# Loop changes in an antibody Fv against a Vibrio head-tail adaptor protein

The target was the head-tail adaptor protein from Vibrio, possibly a single domain of it: MRAGRLRHRVELYDIVEAQDKYGAPTNSRVKVGQFQADVEHEKEVVDGTLLRRNVESVVFFCRYNRQIKGRRDTMYIVFEGEEYEIQSAIDPDFMKRTMIITAKKVKVGR

The starting Fv had a heavy chain (HC) and a light chain (LC), each numbered sequentially: VH: QITLKESGPTLVKPTQTLTLTCTFSGFSLSDDDVIVSWIRQPPGKALEWLASIVEKDKKVYNPSLKSRLTVTKDTSKNQVVLTMTNMDPVDTATYYCARHEEPTIAYWGQGTLVTVSS VL: DIQMTQSPSSLSTSVGDRVTITCRASQDISDWLAWYQQKPGKAPKLLIYDATSLQSGVASRFSGSGSGTDFTFTISSLQPEDVATYFCQQYGSNAYTFGQGTKLEIK

This is the structural model for those sequences.
Amino acid sequence: MRAGRLRHRVELYDIVEAQDKYGAPTNSRVKVGQFQADVEHEKEVVDGTLLRRNVESVVFFCRYNRQIKGRRDTMYIVFEGEEYEIQSAIDPDFMKRTMIITAKKVKVGR
Amino acid sequence: QITLKESGPTLVKPTQTLTLTCTFSGFSLSDDDVIVSWIRQPPGKALEWLASIVEKDKKVYNPSLKSRLTVTKDTSKNQVVLTMTNMDPVDTATYYCARHEEPTIAYWGQGTLVTVSS
Amino acid sequence: DIQMTQSPSSLSTSVGDRVTITCRASQDISDWLAWYQQKPGKAPKLLIYDATSLQSGVASRFSGSGSGTDFTFTISSLQPEDVATYFCQQYGSNAYTFGQGTKLEIK
């Protein structure tokens, strides 16, 4: 873990139920937190011959974050204006120092 | 409020096994996210980390002492127990139990001095 | 094992003086470093974590700086109640190690 390289601001959002002016259910997107991270794109094999950057999947390296550890299924990440669905968030040595978050970009304005 | 209290013998003979108990109040060890450590301090010397119990009851030991150490957790009594075998006079120290608060150790017991002599 | 080398080993200075203590890690630990104060017969008290962050309830005259391998702890204006031993602790690995300490006294 390279904490001195945690230079990117990453935001955590949630989707909560609300009501419109007619009392009908609607959803609201609310910021619930933020954290600093090092960000890398995952690589994937293309045609079995070459690894290339996967622009839809990113890995965030950050400090341990209880809010992410205990996250609701409706929580998602916003980074550089893009939304990411959290695929996993692990504490690799169980010491509550670091966290590795794998996430995929949300397509088509979701 | 969080408190920790070490208990056990204050005098141990060389080759004997030391058993120390840390009793916690103000929080529950049944929470999976609690990290507890044992640290010792020989008189006039640097602190030395001995062992930790981390998430899912996993144990992490100081590599230089691993063969001599066992740490266990008893959630029903809210206690953590340290066992250290084959005590030697160089093991004379104040022994502390401690609880972590991210990112590091934040709550310490008062410590108990253990003297190893014949 | 990551060794922590602390200097000086002891320091005697006057009330109101600026105090500086350094800690060097044997390998890069980023900012995974804490500073503790320990008064005789008492358990250590956490002052600074993550190299520069002040623990809640700790006086603002205490500060920390540095990253990588070289770290500095500063008391901007020494007070009588600051007589203690100060030491660093690294948590850049799960095998925590501590500096040997700096005993601070008032002339």

All structures and changes in binding were predicted by computer, and none was measured at the bench.

## The heavy-chain loops, with CDR-L3 and CDR-L1

Round 1 combined HC E102D in CDR-H3 with LC Y91E in CDR-L3, and computed binding went down. The first change shortened an acidic side chain, and the second replaced an aromatic ring with a carboxylate. Neither the variant nor its parent, the starting design, could be placed reliably on the target, so no contact explained the result.

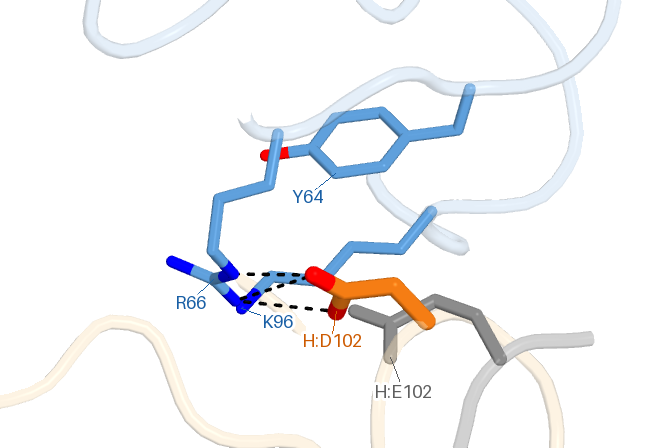
HC E102D is shown with the old side chain in gray, the new one in orange and target Tyr64, Arg66 and Lys96 in blue. The close-ups each come from a single predicted structure, whose polar contacts are dashed; the description keeps to bonds found in a majority of the models.

In round 2, HC V54D and HC K58N gave a variant predicted to bind more weakly than the parent. Together they made CDR-H2 more negative and removed nonpolar surface, both from valine and from the long stem of lysine. With the binding mode uncertain, neither effect could be identified as the cause.

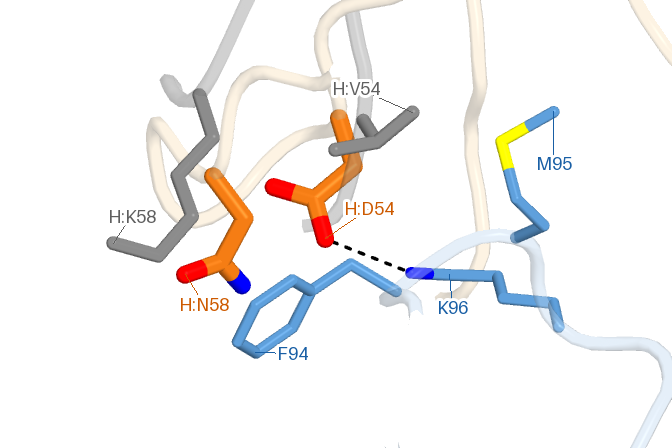
HC V54D and HC K58N are shown with target Phe94, Met95 and Lys96.

Round 3 paired HC D33W in CDR-H1 with LC S30I in CDR-L1, and computed binding fell. Both changes put larger, hydrophobic side chains in place of small polar ones. Such groups generally help only where they fit a complementary surface, and the model was too uncertain to show whether they did.

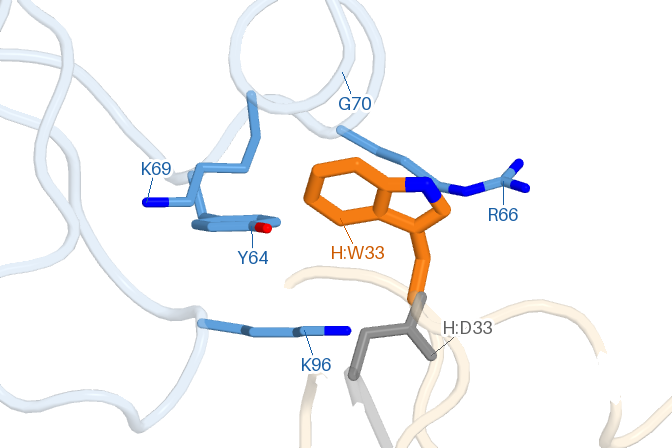
HC D33W appears with target Tyr64, Arg66, Lys69, Gly70 and Lys96.

With HC D33L and HC I35W, the round 4 variant was predicted to bind more weakly. CDR-H1 lost a negative charge at position 33 and gained a bulky indole at position 35. No dependable contacts were available, and the effects of the two changes could not be separated.

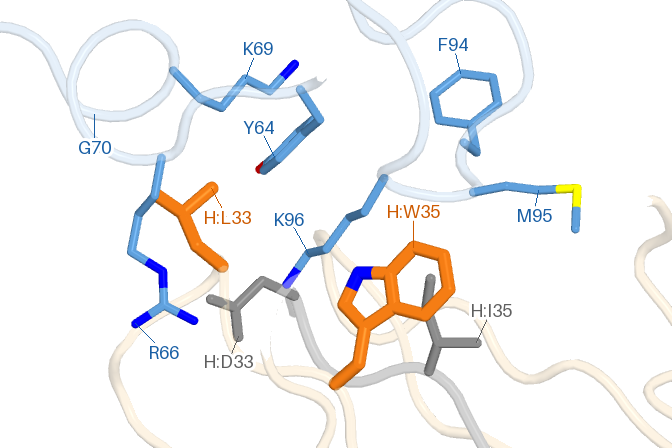
HC D33L and HC I35W are drawn with target Tyr64, Arg66, Lys69, Gly70, Phe94, Met95 and Lys96.

## CDR-L1 and other loops

Round 5 introduced LC D31R in CDR-L1 and LC D50L in CDR-L2, which lowered computed binding. The pair removed two carboxylates and added a positive charge. That would be unfavorable against a basic surface, although without a trustworthy model of the complex this remained conjecture.

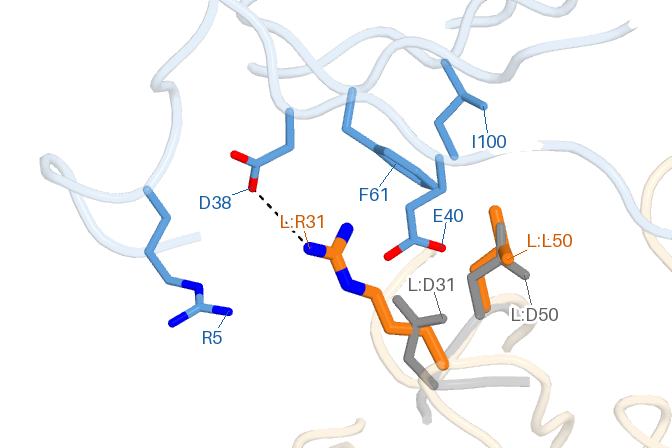
LC D31R and LC D50L are shown with target Arg5, Asp38, Glu40, Phe61 and Ile100, with the parent laid onto the new pose.

HC V54L and LC W32H followed in round 6, and predicted binding was weaker than the parent's. Leucine kept the CDR-H2 position hydrophobic while adding a carbon, and histidine gave CDR-L1 a smaller, more polar ring. The placement of the Fv was too doubtful to show which mattered.

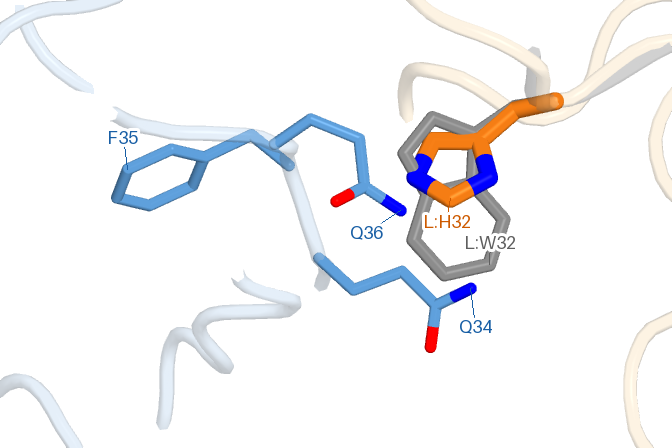
LC W32H appears with target Gln34, Phe35 and Gln36, with the parent superimposed on the new pose.

Round 7 brought together LC D31Y and LC Y91E, and computed binding went down. In effect, an acid and a tyrosine traded places between CDR-L1 and CDR-L3. LC Y91E had now appeared in two variants with weaker predicted binding, but always with another change and never in a well-defined complex.

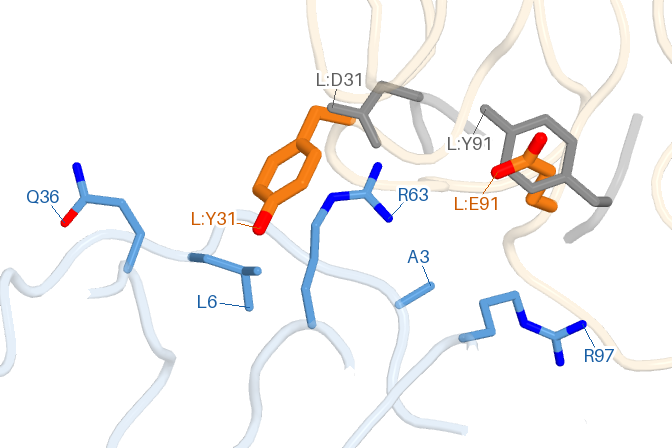
LC D31Y and LC Y91E are drawn with target Ala3, Leu6, Gln36, Arg63 and Arg97.

## Position 58 of CDR-H2

Round 8 tested HC K58N alone, and the variant was predicted to bind more weakly. Replacing the long, positive lysine with a short, neutral amide was therefore unfavorable even without HC V54D. The model offered no reliable structural explanation.

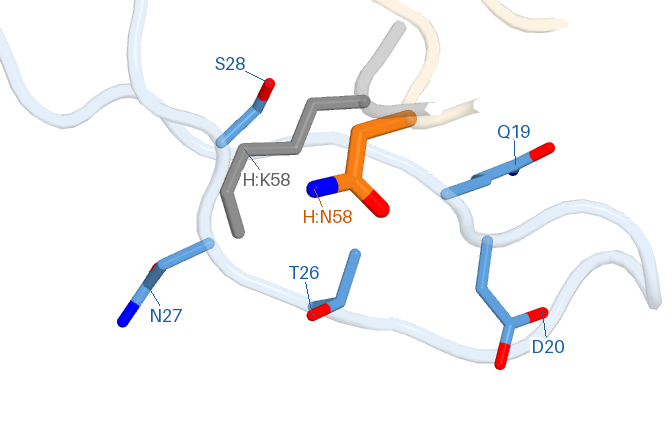
HC K58N is shown with target Gln19, Asp20, Thr26, Asn27 and Ser28, with the parent overlaid on the new pose.

In round 9, HC K58Y reduced computed binding. Neither a small amide nor a large aromatic ring had substituted for lysine, which suggested that its charge or flexible reach was useful. This inference rested on the outcomes alone, as the contacts were unresolved.

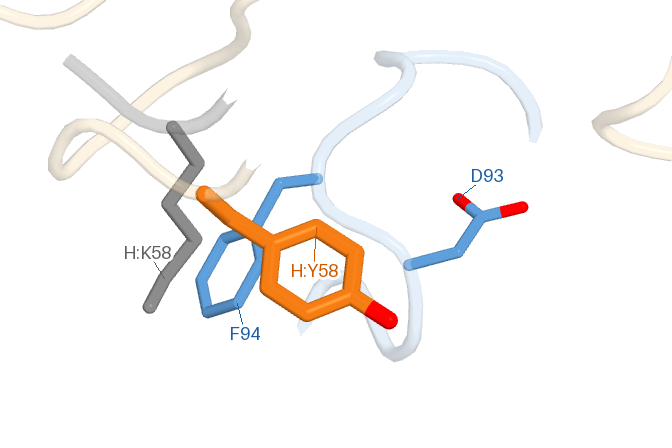
HC K58Y appears with target Asp93 and Phe94.

## CDR-L3 and CDR-L1

LC Y91L and LC Y96N were combined in round 10, and computed binding dropped. CDR-L3 lost two aromatic rings, which in antibodies can both contact the antigen and support the pairing of the chains. The uncertain complex did not distinguish between these roles.

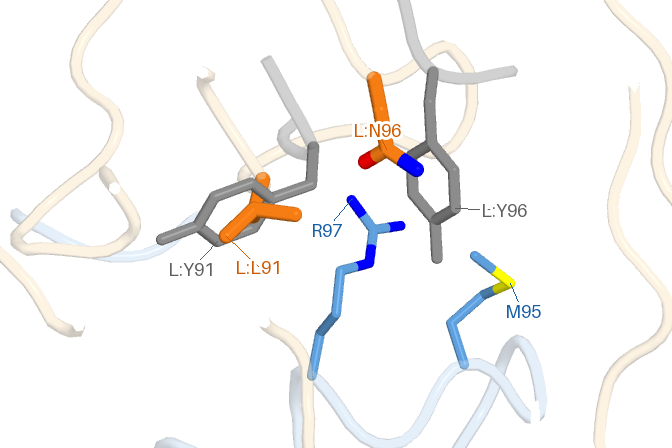
LC Y91L and LC Y96N are shown with target Met95 and Arg97.

The round 11 variant, carrying LC S30L and LC S93E, was predicted to bind more weakly. Two small serines gave way to a hydrophobic side chain in CDR-L1 and an acidic one in CDR-L3. No credible binding mode emerged to account for the decline.

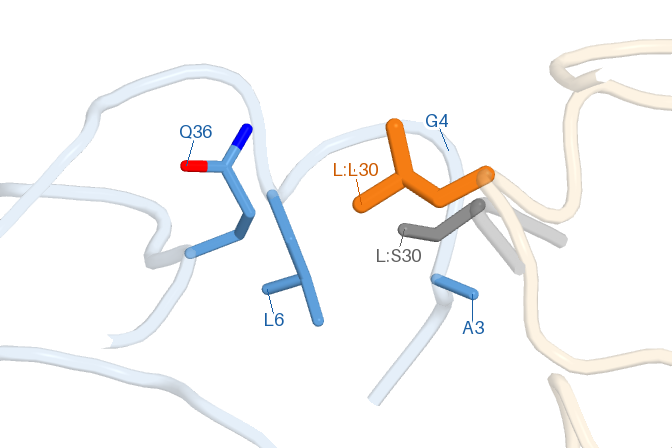
LC S30L is drawn with target Ala3, Gly4, Leu6 and Gln36, with the parent laid onto the new pose.

## CDR-H1, CDR-H3 and CDR-L3

Round 12 made the single change HC D33Y, and computed binding went down. Tryptophan, leucine and tyrosine had now all replaced this aspartate without benefit, though only tyrosine was tested alone. A preference for a small or acidic side chain would fit all three results, but these variants supplied no firm contacts to confirm it.

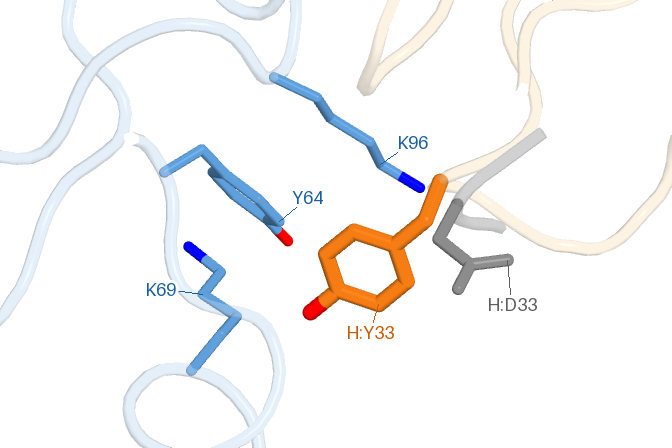
HC D33Y is shown with target Tyr64, Lys69 and Lys96.

HC E102F, in round 13, was predicted to weaken binding. It exchanged a flexible acid in CDR-H3 for a nonpolar ring. Taken with round 1, this hinted that both the length and the charge of glutamate mattered, although that round included a second change and neither variant had a settled pose. The starting design remained the parent.

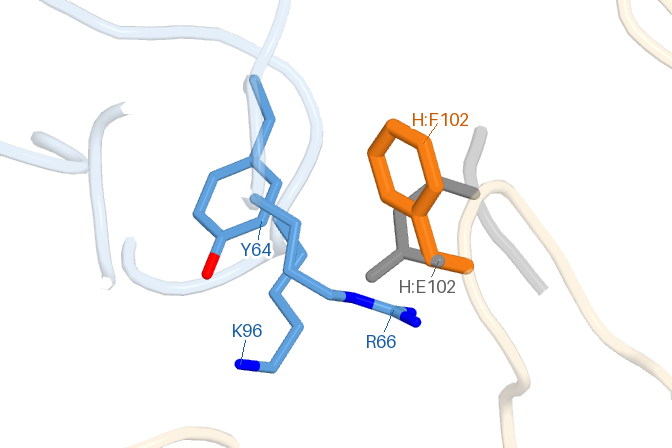
HC E102F appears with target Tyr64, Arg66 and Lys96.

Round 14 combined HC P103A in CDR-H3 with LC G92A in CDR-L3, and the variant was predicted to bind far more tightly. Unlike its parent, it could be placed on the target with some confidence. HC Ala103 rested against target Arg97, while LC Ala92 only grazed the same residue.

These small contacts hardly explained so large a gain. Removing proline frees a backbone and replacing glycine restricts one, so the loops may have taken shapes better suited to target Arg97. Neither change was tested alone, and both were carried forward in the new parent.

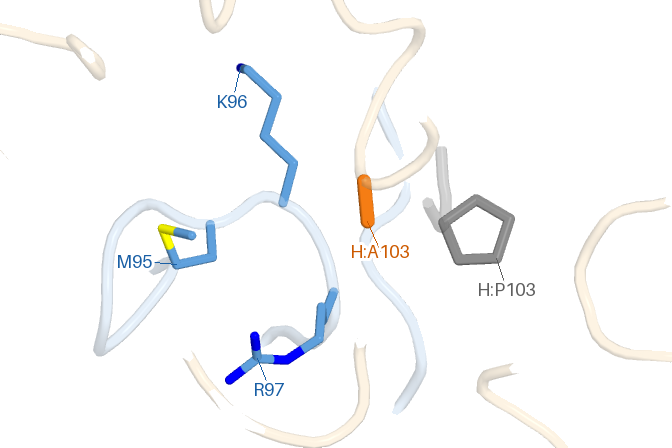
HC P103A is drawn with target Met95, Lys96 and Arg97.

Round 15 added HC V34R in CDR-H1, and computed binding went up. The valine had made only marginal contact with target Lys96, whereas the arginine lay against target Arg66, bringing two positive charges close together.

The surrounding contacts also shifted. HC Asp33 gave up a salt bridge and a backbone hydrogen bond to target Lys96 and formed a salt bridge with target Arg66. HC Glu55 gained a salt bridge to target Lys96, HC Glu102 came to rest against target Arg66, and LC Ser93 lost a backbone hydrogen bond to target Arg97. Arginines can stack when nearby carboxylates offset their repulsion, so the gain plausibly came from this rearranged network as a whole. The change was kept.

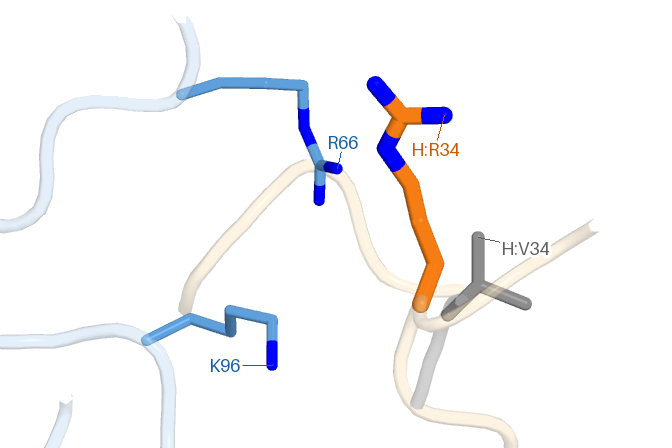
HC V34R is shown with target Arg66 and Lys96.

## The whole interface

The best design carried HC V34R, HC P103A and LC G92A, and was predicted to bind far more tightly than the starting Fv: VH: QITLKESGPTLVKPTQTLTLTCTFSGFSLSDDDRIVSWIRQPPGKALEWLASIVEKDKKVYNPSLKSRLTVTKDTSKNQVVLTMTNMDPVDTATYYCARHEEATIAYWGQGTLVTVSS VL: DIQMTQSPSSLSTSVGDRVTITCRASQDISDWLAWYQQKPGKAPKLLIYDATSLQSGVASRFSGSGSGTDFTFTISSLQPEDVATYFCQQYASNAYTFGQGTKLEIK

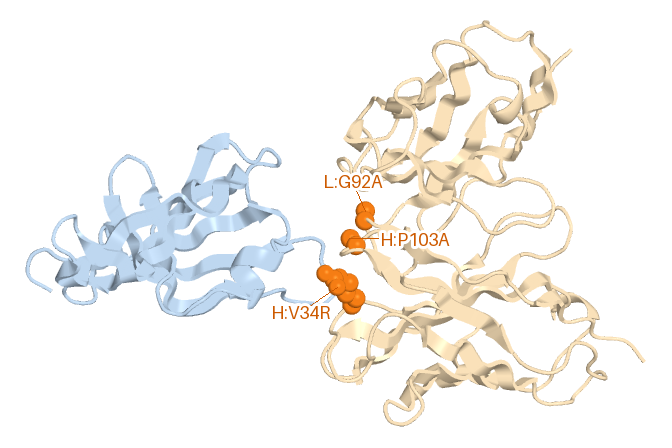
The whole complex is shown with the target in pale blue, the binder in pale orange and the side chains that differ from the start as orange spheres.

In this interface, modelled with moderate confidence, the predictions favored acidic side chains facing a largely basic target surface. HC Asp33 and HC Glu102 formed salt bridges with target Arg66, and HC Glu102 also contacted target Tyr64. LC Asp31 and LC Asp50 paired with target Arg63. HC Glu55 bridged target Lys69 and Lys96, despite lying near the like charge of target Asp91.

Nonpolar contacts came from aliphatic and aromatic groups. Target Phe94 was met by HC Val54, Glu55, Lys56 and Lys58, and target Met95 by HC Ile35, LC Asn94 and LC Tyr96. Both chains converged on target Arg97, which lay against HC Ala103 and LC Trp32 and made hydrogen bonds with LC Asn94 and, through a backbone group, LC Tyr91.

The predictions disfavored aromatic replacements for the acids at HC positions 33 and 102, and asparagine or tyrosine at HC position 58. Paired changes that removed LC acids or aromatics also lowered computed binding. All of these were tested on a parent with no reliable pose, so their link to the final contacts was an inference. Overall, the predictions favored carboxylates for the target's arginines and lysines, nonpolar surface around its Phe94 and Met95, the pair of alanines at HC 103 and LC 92, and an arginine at HC 34 with acidic neighbors.